# Mutating a nanobody against a CoA ligase

The target is 3-[(3aS,4S,7aS)-7a-methyl-1,5-dioxo-octahydro-1H-inden-4-yl]propanoyl:CoA ligase from Synergistetes bacterium ADurb.BinA166.

Target sequence: MYPQEVEAILQTHPAIEQAIVVGIPHQVNGEVPKAYVKKKQGESLTPREVIDFCKKHLAHYKVPRSVEFIDAFPLSSTGKVLRRMLKKEAASNV

Starting nanobody, numbered sequentially along the chain: QVQLQESGGGLVQPGGSLRLSCAASGSISSFLFMGWYRQDPGKGRELVALIYGTGDTMYAGSVKGRFTISRDNAKNTVYLEMSSLKPEDTAVYYCNAVRVNEDGDLERFWGQGTQVTVSS

Predicted complex (target, then binder):
Amino acid sequence: MYPQEVEAILQTHPAIEQAIVVGIPHQVNGEVPKAYVKKKQGESLTPREVIDFCKKHLAHYKVPRSVEFIDAFPLSSTGKVLRRMLKKEAASNV
Amino acid sequence: QVQLQESGGGLVQPGGSLRLSCAASGSISSFLFMGWYRQDPGKGRELVALIYGTGDTMYAGSVKGRFTISRDNAKNTVYLEMSSLKPEDTAVYYCNAVRVNEDGDLERFWGQGTQVTVSS
Repeated sequence: MYPQEVEAILQTHPAIEQAIVVGIPHQVNGEVPKAYVKKKQGESLTPREVIDFCKKHLAHYKVPRSVEFIDAFPLSSTGKVLRRMLKKEAASNV
Repeated sequence: QVQLQESGGGLVQPGGSLRLSCAASGSISSFLFMGWYRQDPGKGRELVALIYGTGDTMYAGSVKGRFTISRDNAKNTVYLEMSSLKPEDTAVYYCNAVRVNEDGDLERFWGQGTQVTVSS
């Protein structure tokens, strides 16, 4: 899975401020992508619109299976996104 | 490493046209996207137009209908056709390209910029 590639595509979307993609467990595929998306202030955007945008620009197997909107990403003391926390949260919600 | 070289900038009157070119030192056929950003002095870079690996395009609202991005994979070049130019389009225009390399890492490339000035 190529989370950086999916993130780069998502961050070209005019309504998306930041996107983080993690792999979550899947019975058939091993892992499937989930996208956490922070919208730009005042923007309206649905999970379907995010997925449709990805379908236009990415091969099918790279398209996130789910999208969750988030107001603030969990950050380290140096300001980096704590991807492991997002991955843990995503896996426990499956 | 891929190097990007912009050309085609210059001084033009309002309502005029310019064609910017961005020549890559290597193949552009596998890039996720390429495109153009512009920057006024003292400000951050603003997206102008992108062309994705699929051939789909995206434009900033301020340039829709006036600018057209295209690519020629045989020449490893991306073009920005600018028409109906306005003084507000005055900026340094930067070529940008993004790909995933053979090791699976994301690579971003920038050109050095070309000045576009729209003035009477």

All structures and binding effects here are a model's predictions, not measurements.

## Trial 1

Q: Binder Leu32 (CDR1) contacts target Glu5, and Asp105 (CDR3) grazes target Gln4. Binder Tyr52 (CDR2) lies against target Ile9, Thr12 and His57, hydrogen-bonding to Thr12. What follows from Leu32 to Phe, Tyr52 to Leu and Asp105 to Ile?

A: The modelled interface deteriorates sharply, leaving no reliable pose. Losing the broad tyrosine ring may matter, but the three effects cannot be separated.

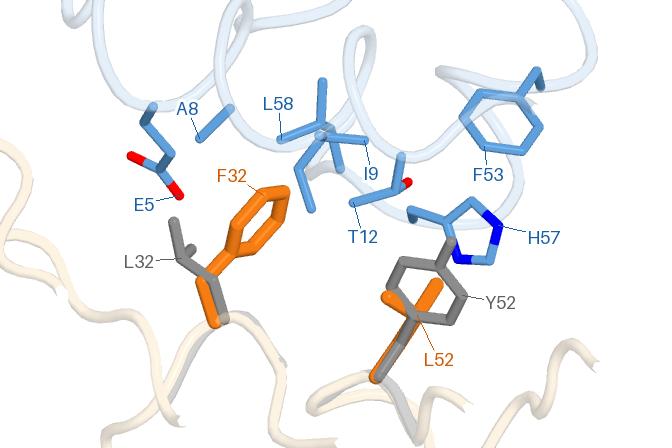
Tyr52 to Leu and Leu32 to Phe, overlaid on the earlier pose near target Glu5, Ile9 and His57, with old side chains gray, new ones orange and target residues blue. Only one of the repeated predictions is pictured each time, with dashes for its possible hydrogen bonds; the text counts only contacts that most of the models share.

## Trial 2

Q: What about Leu32 to Pro and Tyr52 to His, plus Gly104 to Leu at a CDR3 position without steady target contact?

A: This variant is far inferior by the score and cannot be placed confidently. Proline may distort CDR1, and histidine offers target Ile9 a smaller, more polar ring.

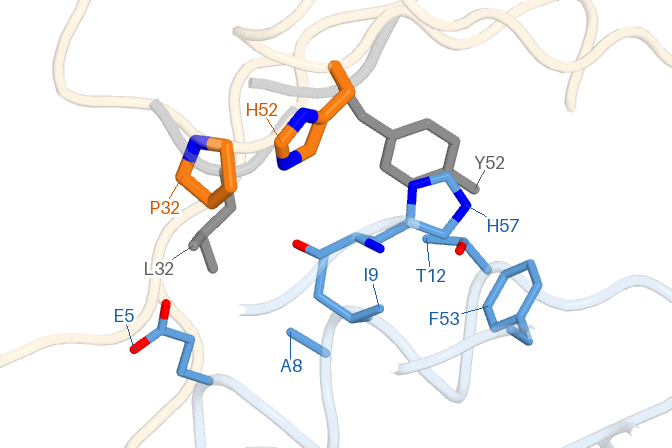
Tyr52 to His and Leu32 to Pro, overlaid on the earlier pose near target Glu5, Ile9 and His57.

## Trial 3

Q: Binder Thr54 (CDR2) brushes target Lys56 and His57, while binder Val100 (CDR3) meets target Glu5. How do Tyr52 to Ser, Thr54 to Asp and Val100 to Asn fare?

A: The modelled interface deteriorates greatly, and the pose becomes uncertain. All three remove nonpolar surface, a plausible shared cause.

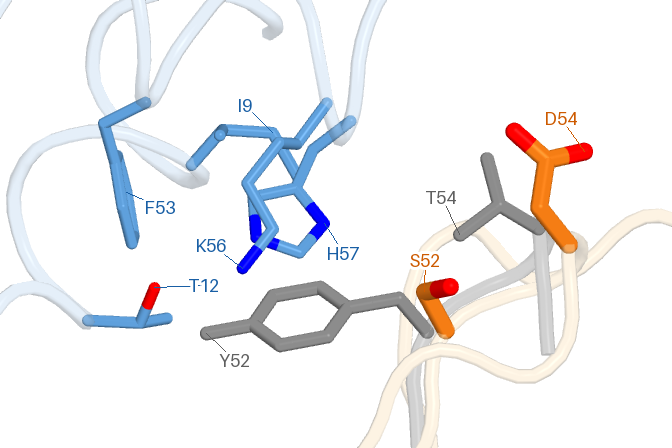
Tyr52 to Ser and Thr54 to Asp, overlaid on the earlier pose near target Ile9, Lys56 and His57.

## Trial 4

Q: Binder Phe33 (CDR1) covers target Ala8, Ile9 and Thr12. Binder Leu50 (CDR2) also meets that threonine, and Arg108 (CDR3) skims the alanine. What do Phe33 to Met, Leu50 to Ala and Arg108 to Glu do?

A: The result is much inferior by the score, with no dependable placement. The first two mutations probably thin the packing against this target helix.

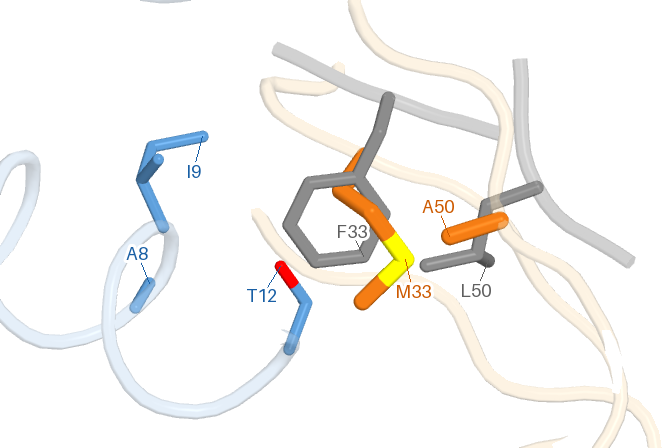
Phe33 to Met and Leu50 to Ala, with target Ala8, Ile9 and Thr12.

## Trial 5

Q: What does Thr54 to Val do alone, at the fringe of target Lys56 and His57?

A: The modelled interface deteriorates and the pose is no longer trustworthy. A methyl replaces a hydroxyl, but the faint original contacts do not explain the loss.

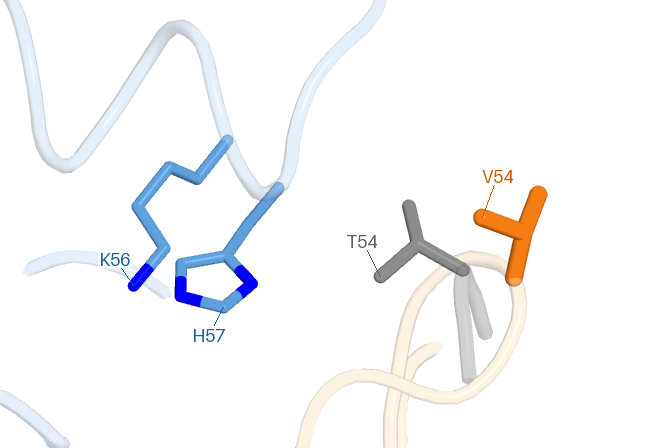
Thr54 to Val, overlaid on the earlier pose near target Lys56 and His57.

## Trial 6

Q: Binder Leu106 (CDR3) rests on target Gln4 and Ala8, its backbone hydrogen-bonding to Gln4. How does Leu106 to Tyr fare with Leu32 to Pro and Thr54 to Asn?

A: By the score it is far inferior, and its position is unresolved. Tyrosine may crowd the helix, though proline is equally suspect.

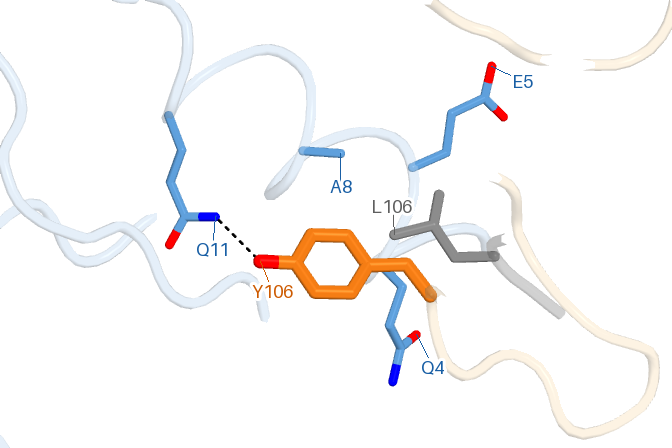
Leu106 to Tyr, with target Gln4, Ala8 and Gln11.

## Trial 7

Q: Binder Leu32 and Phe33 span the target helix from Glu5 to Thr12. What comes of Leu32 to Phe, Phe33 to Ser and Gly104 to Ala?

A: The modelled interface deteriorates severely, with no settled arrangement. Serine is probably too small and polar to cover target Ala8 and Ile9.

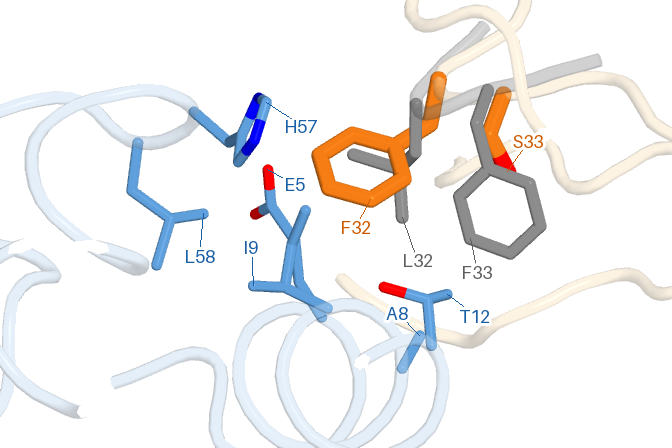
Leu32 to Phe and Phe33 to Ser, with target Glu5, Ala8 and Ile9.

## Trial 8

Q: Binder Val100 sits against acidic target Glu5. What is the effect of Val100 to Lys?

A: The score is essentially unchanged, so valine stays. Lysine forms a salt bridge with Glu5 but also approaches target Lys62, so attraction and repulsion may cancel.

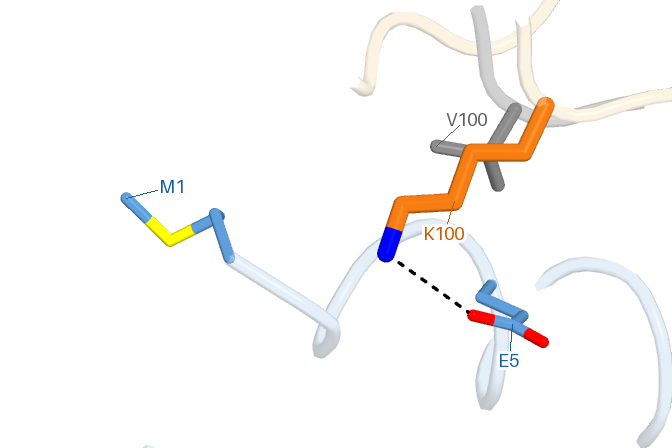
Val100 to Lys, with target Met1 and Glu5.

## Trial 9

Q: Binder Met58 (CDR2) nestles against target Thr12, Pro14 and Phe53. How does Met58 to His compare?

A: It is inferior by the score and lacks a convincing pose. A rigid, polar ring may fit this largely nonpolar patch poorly.

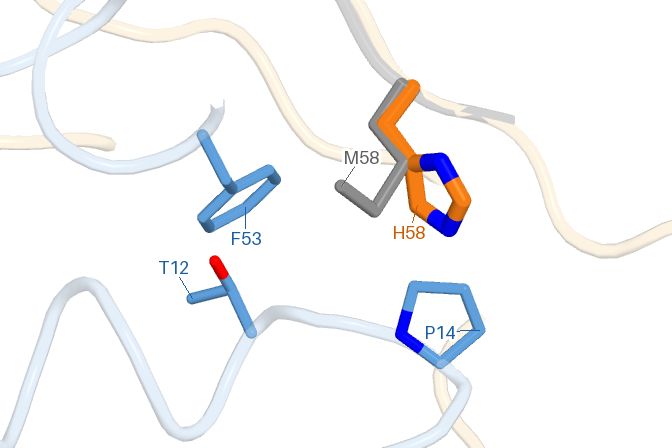
Met58 to His, with target Thr12, Pro14 and Phe53.

## Trial 10

Q: Binder Asp56 (CDR2) leans on target His57. What happens with Asp56 to Asn?

A: The modelled interface holds about level, and the mutation is not kept. Asparagine retains that contact and hydrogen-bonds to the backbone of target Lys56, apparently to little net benefit.

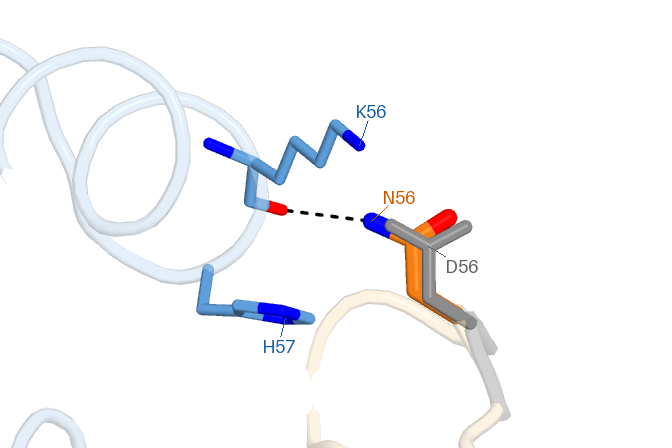
Asp56 to Asn, with target Lys56 and His57.

## Trial 11

Q: Binder Gly104 has no lasting target contact. What does Gly104 to Ala do alone?

A: It roughly ties the running best and is set aside. Alanine reaches target Tyr2, probably too small a contact to matter. This suggests that the CDR1 mutations caused the loss in trial 7.

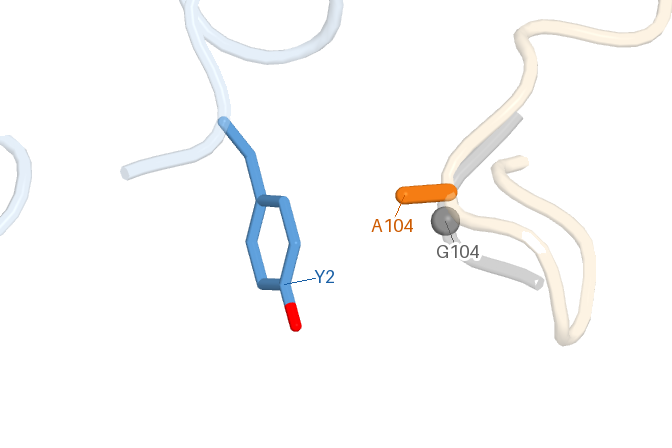
Gly104 to Ala, with target Tyr2.

## Trial 12

Q: Three binder side chains line the target helix between Gln4 and Thr12. What follows from mutating them, Leu32 to Ser, Phe33 to Leu and Leu106 to Ile?

A: The modelled interface deteriorates badly, and no clear pose emerges. Two substitutions stay hydrophobic, so size and shape may count too, although serine alone could be responsible.

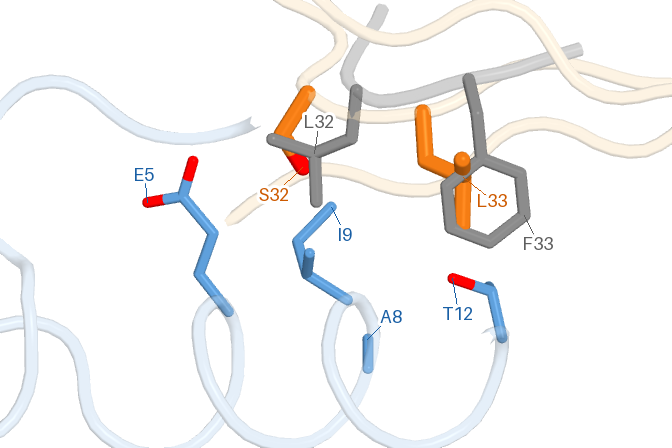
Phe33 to Leu and Leu32 to Ser, with target Glu5, Ala8 and Ile9.

## Trial 13

Q: In CDR2, Tyr52 hydrogen-bonds to target Thr12, Asp56 meets target His57, and Gly53 makes no steady contact. How do Tyr52 to Phe, Gly53 to Ser and Asp56 to Ser fare?

A: The variant is far superior by the score and becomes the running best. Binder Phe52 keeps the packing on target Ile9, Thr12 and His57 without the hydrogen bond, and Ser53 still lacks a steady partner. Binder Ser56 hydrogen-bonds to target His57 and the Lys56 backbone.

Binder Thr54 now bonds to that backbone too and touches target Leu58, while binder Val100 reaches target Tyr2. Contacts from binder Met58 to target Pro14 and binder Leu106 to target Ala8 disappear. CDR2 seems to seat more closely, though no single mutation can be credited.

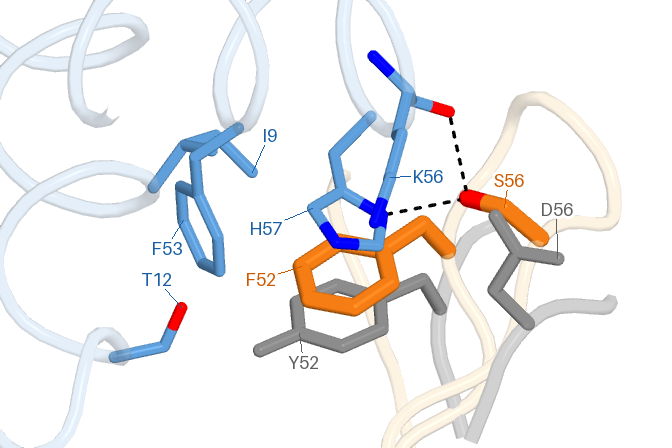
Tyr52 to Phe and Asp56 to Ser, with target Thr12, Lys56 and His57.

## Trial 14

Q: Binder Phe52 and Met58 share target Thr12, and binder Thr54 bonds to the target Lys56 backbone. What about Phe52 to Tyr, Thr54 to Asn and Met58 to Asn?

A: The score barely moves, and the running best stands. Binder Tyr52 hydrogen-bonds to target Thr12, Asn58 to its backbone, and Asn54 keeps the Lys56 bond. Binder Thr57 also gains a backbone bond to target Lys56. Packing on target Phe53 and Leu58 is lost, as are CDR3 contacts with target Tyr2 and Gln4, perhaps offsetting the gains.

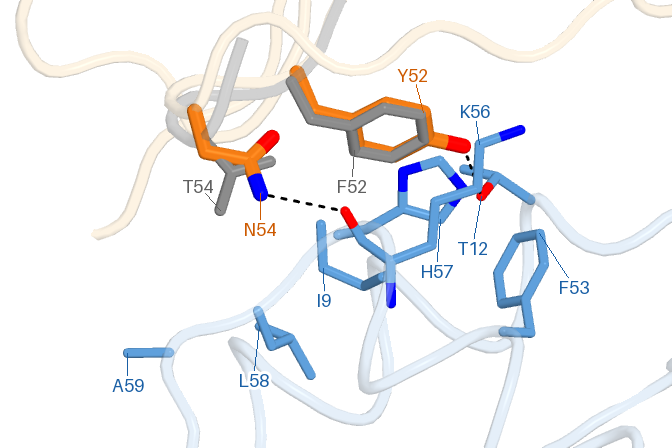
Phe52 to Tyr and Thr54 to Asn, with target Thr12, Lys56 and His57.

## Trial 15

Q: Binder Leu32 contacts target Glu5, Ser56 bonds to target Lys56 and His57, and Gly104 grazes target Tyr2 and Gln4. What do Leu32 to Phe, Ser56 to Met and Gly104 to Asp do?

A: The modelled interface deteriorates steeply, leaving the placement doubtful. Methionine cannot replace serine's hydroxyl bonds, and phenylalanine may be too bulky.

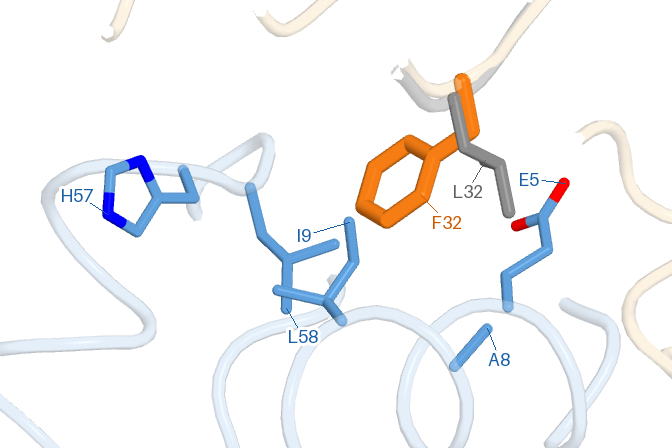
Leu32 to Phe, overlaid on the earlier pose near target Glu5 and Ile9.

## Trial 16

Q: Binder Leu50 meets target Thr12, while Asn101 (CDR3) and Gly104 lightly touch target Tyr2. How do Leu50 to Ile, Asn101 to Gly and Gly104 to Glu fare?

A: They are inferior by the score. Binder Ile50 keeps its contact, Gly101 has no steady one, and Glu104 only brushes target Gln4. Binder Leu106 gains packing on Gln4, but Val100 loses target Tyr2, Gln4 and Glu5, suggesting that CDR3 shifts.

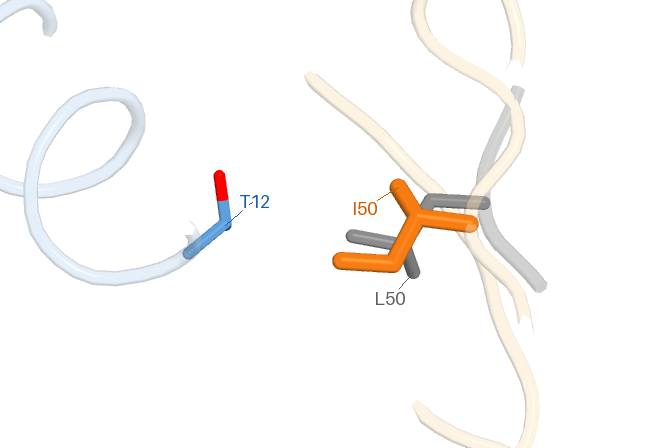
Leu50 to Ile, with target Thr12.

## Trial 17

Q: Binder Met58 lies against target Thr12 and Phe53. What results from Met58 to Leu?

A: The modelled interface improves, giving a new running best. Leucine keeps both partners, so the contacts alone do not explain the gain. Its less flexible hydrophobic side chain may fit more snugly.

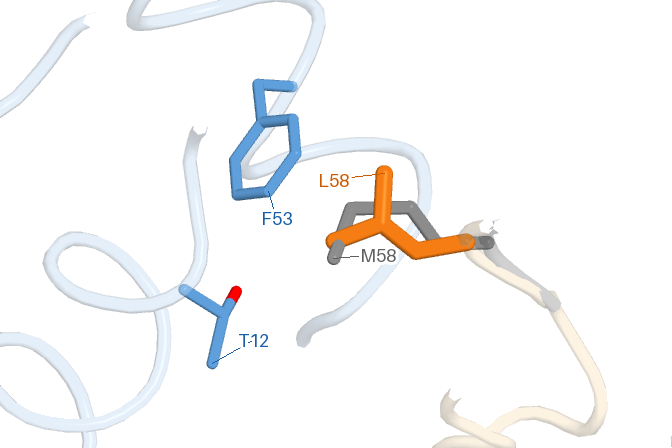
Met58 to Leu, with target Thr12 and Phe53.

## Trial 18

Q: Binder Thr54 bonds to the target Lys56 backbone and touches His57 and Leu58. Binder Val100 contacts target Tyr2, Gln4 and Glu5, with Gly104 grazing the first two. What follows from Thr54 to Val, Val100 to Leu and Gly104 to His?

A: This combination is superior by the score and is carried forward. Binder Val54 gives up the hydrogen bond but keeps the packing, while Leu100 and His104 barely reach the target. These contacts do not explain the gain. Valine hurt in trial 5, so either the remodelled CDR2 suits it or the other mutations compensate.

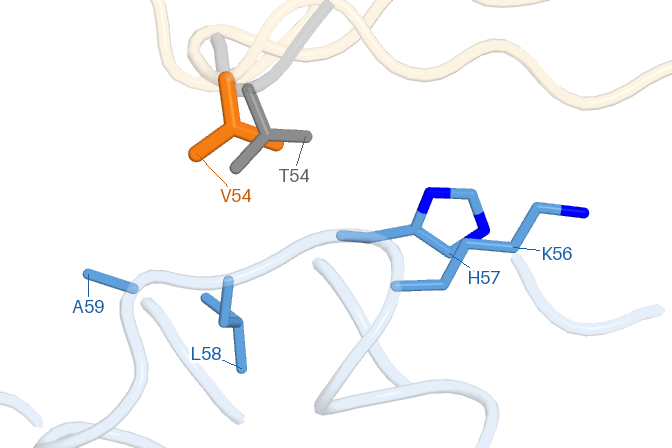
Thr54 to Val, with target Lys56, His57 and Leu58.

## Trial 19

Q: Binder Leu32 and Phe33 still cover the target helix around Ala8, and binder Ser56 bonds to target Lys56 and His57. What about Leu32 to Arg, Phe33 to Thr and Ser56 to Tyr?

A: The modelled interface deteriorates heavily, without a credible pose. Any attraction between arginine and target Glu5 is probably outweighed by losing the phenyl ring or crowding the serine's site.

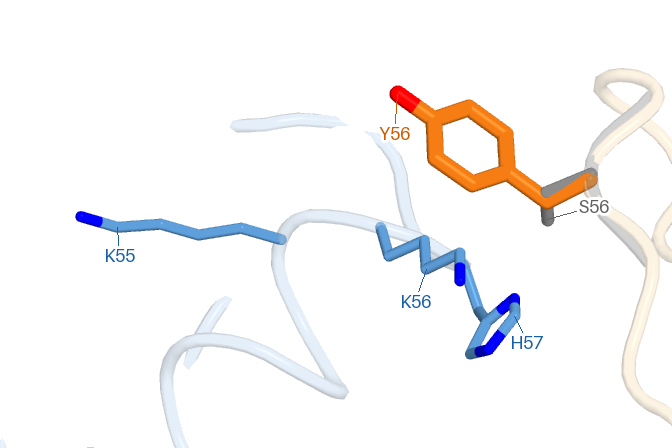
Ser56 to Tyr, overlaid on the earlier pose near target Lys56 and His57.

## What this target wants

The best design comes from trial 18 and is far superior to the start by the score, with a confidently predicted interface. It carries Phe52, Ser53, Val54, Ser56, Leu58, Leu100 and His104.

Final sequence: QVQLQESGGGLVQPGGSLRLSCAASGSISSFLFMGWYRQDPGKGRELVALIFSVGSTLYAGSVKGRFTISRDNAKNTVYLEMSSLKPEDTAVYYCNAVRLNEDHDLERFWGQGTQVTVSS

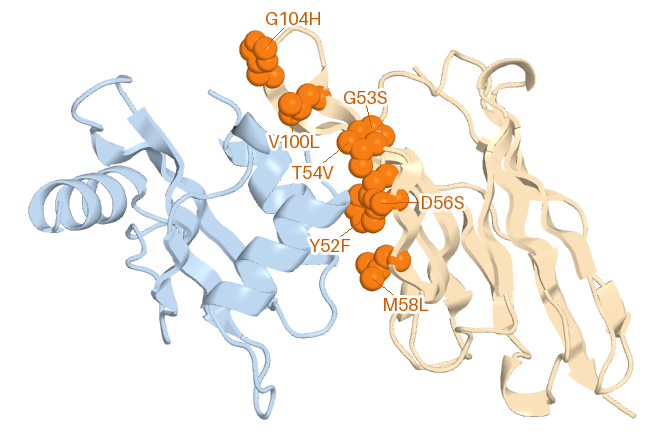
The final complex, with the target pale blue, the binder pale orange and mutated side chains as orange spheres.

The predictions favor hydrophobic cover of the target helix from Gln4 to Thr12, supplied by binder Leu32, Phe33, Leu50 and Leu106. Every variant altering these does worse, though none changes just one residue.

In CDR2, they favor a large aromatic ring at binder position 52, against target Ile9, Thr12 and His57, and leucine at 58, against target Thr12 and Phe53. A small polar side chain at binder position 56 suits target His57 and the Lys56 backbone. Binder position 54 packs on target His57 and Leu58, with valine acceptable in the final setting, while binder positions 100 and 104 appear more tolerant.

The predictions argue against shrinking either aromatic residue, adding bulk at binder position 56 or placing histidine at 58. An extra hydrogen bond or salt bridge does not by itself promise stronger predicted binding.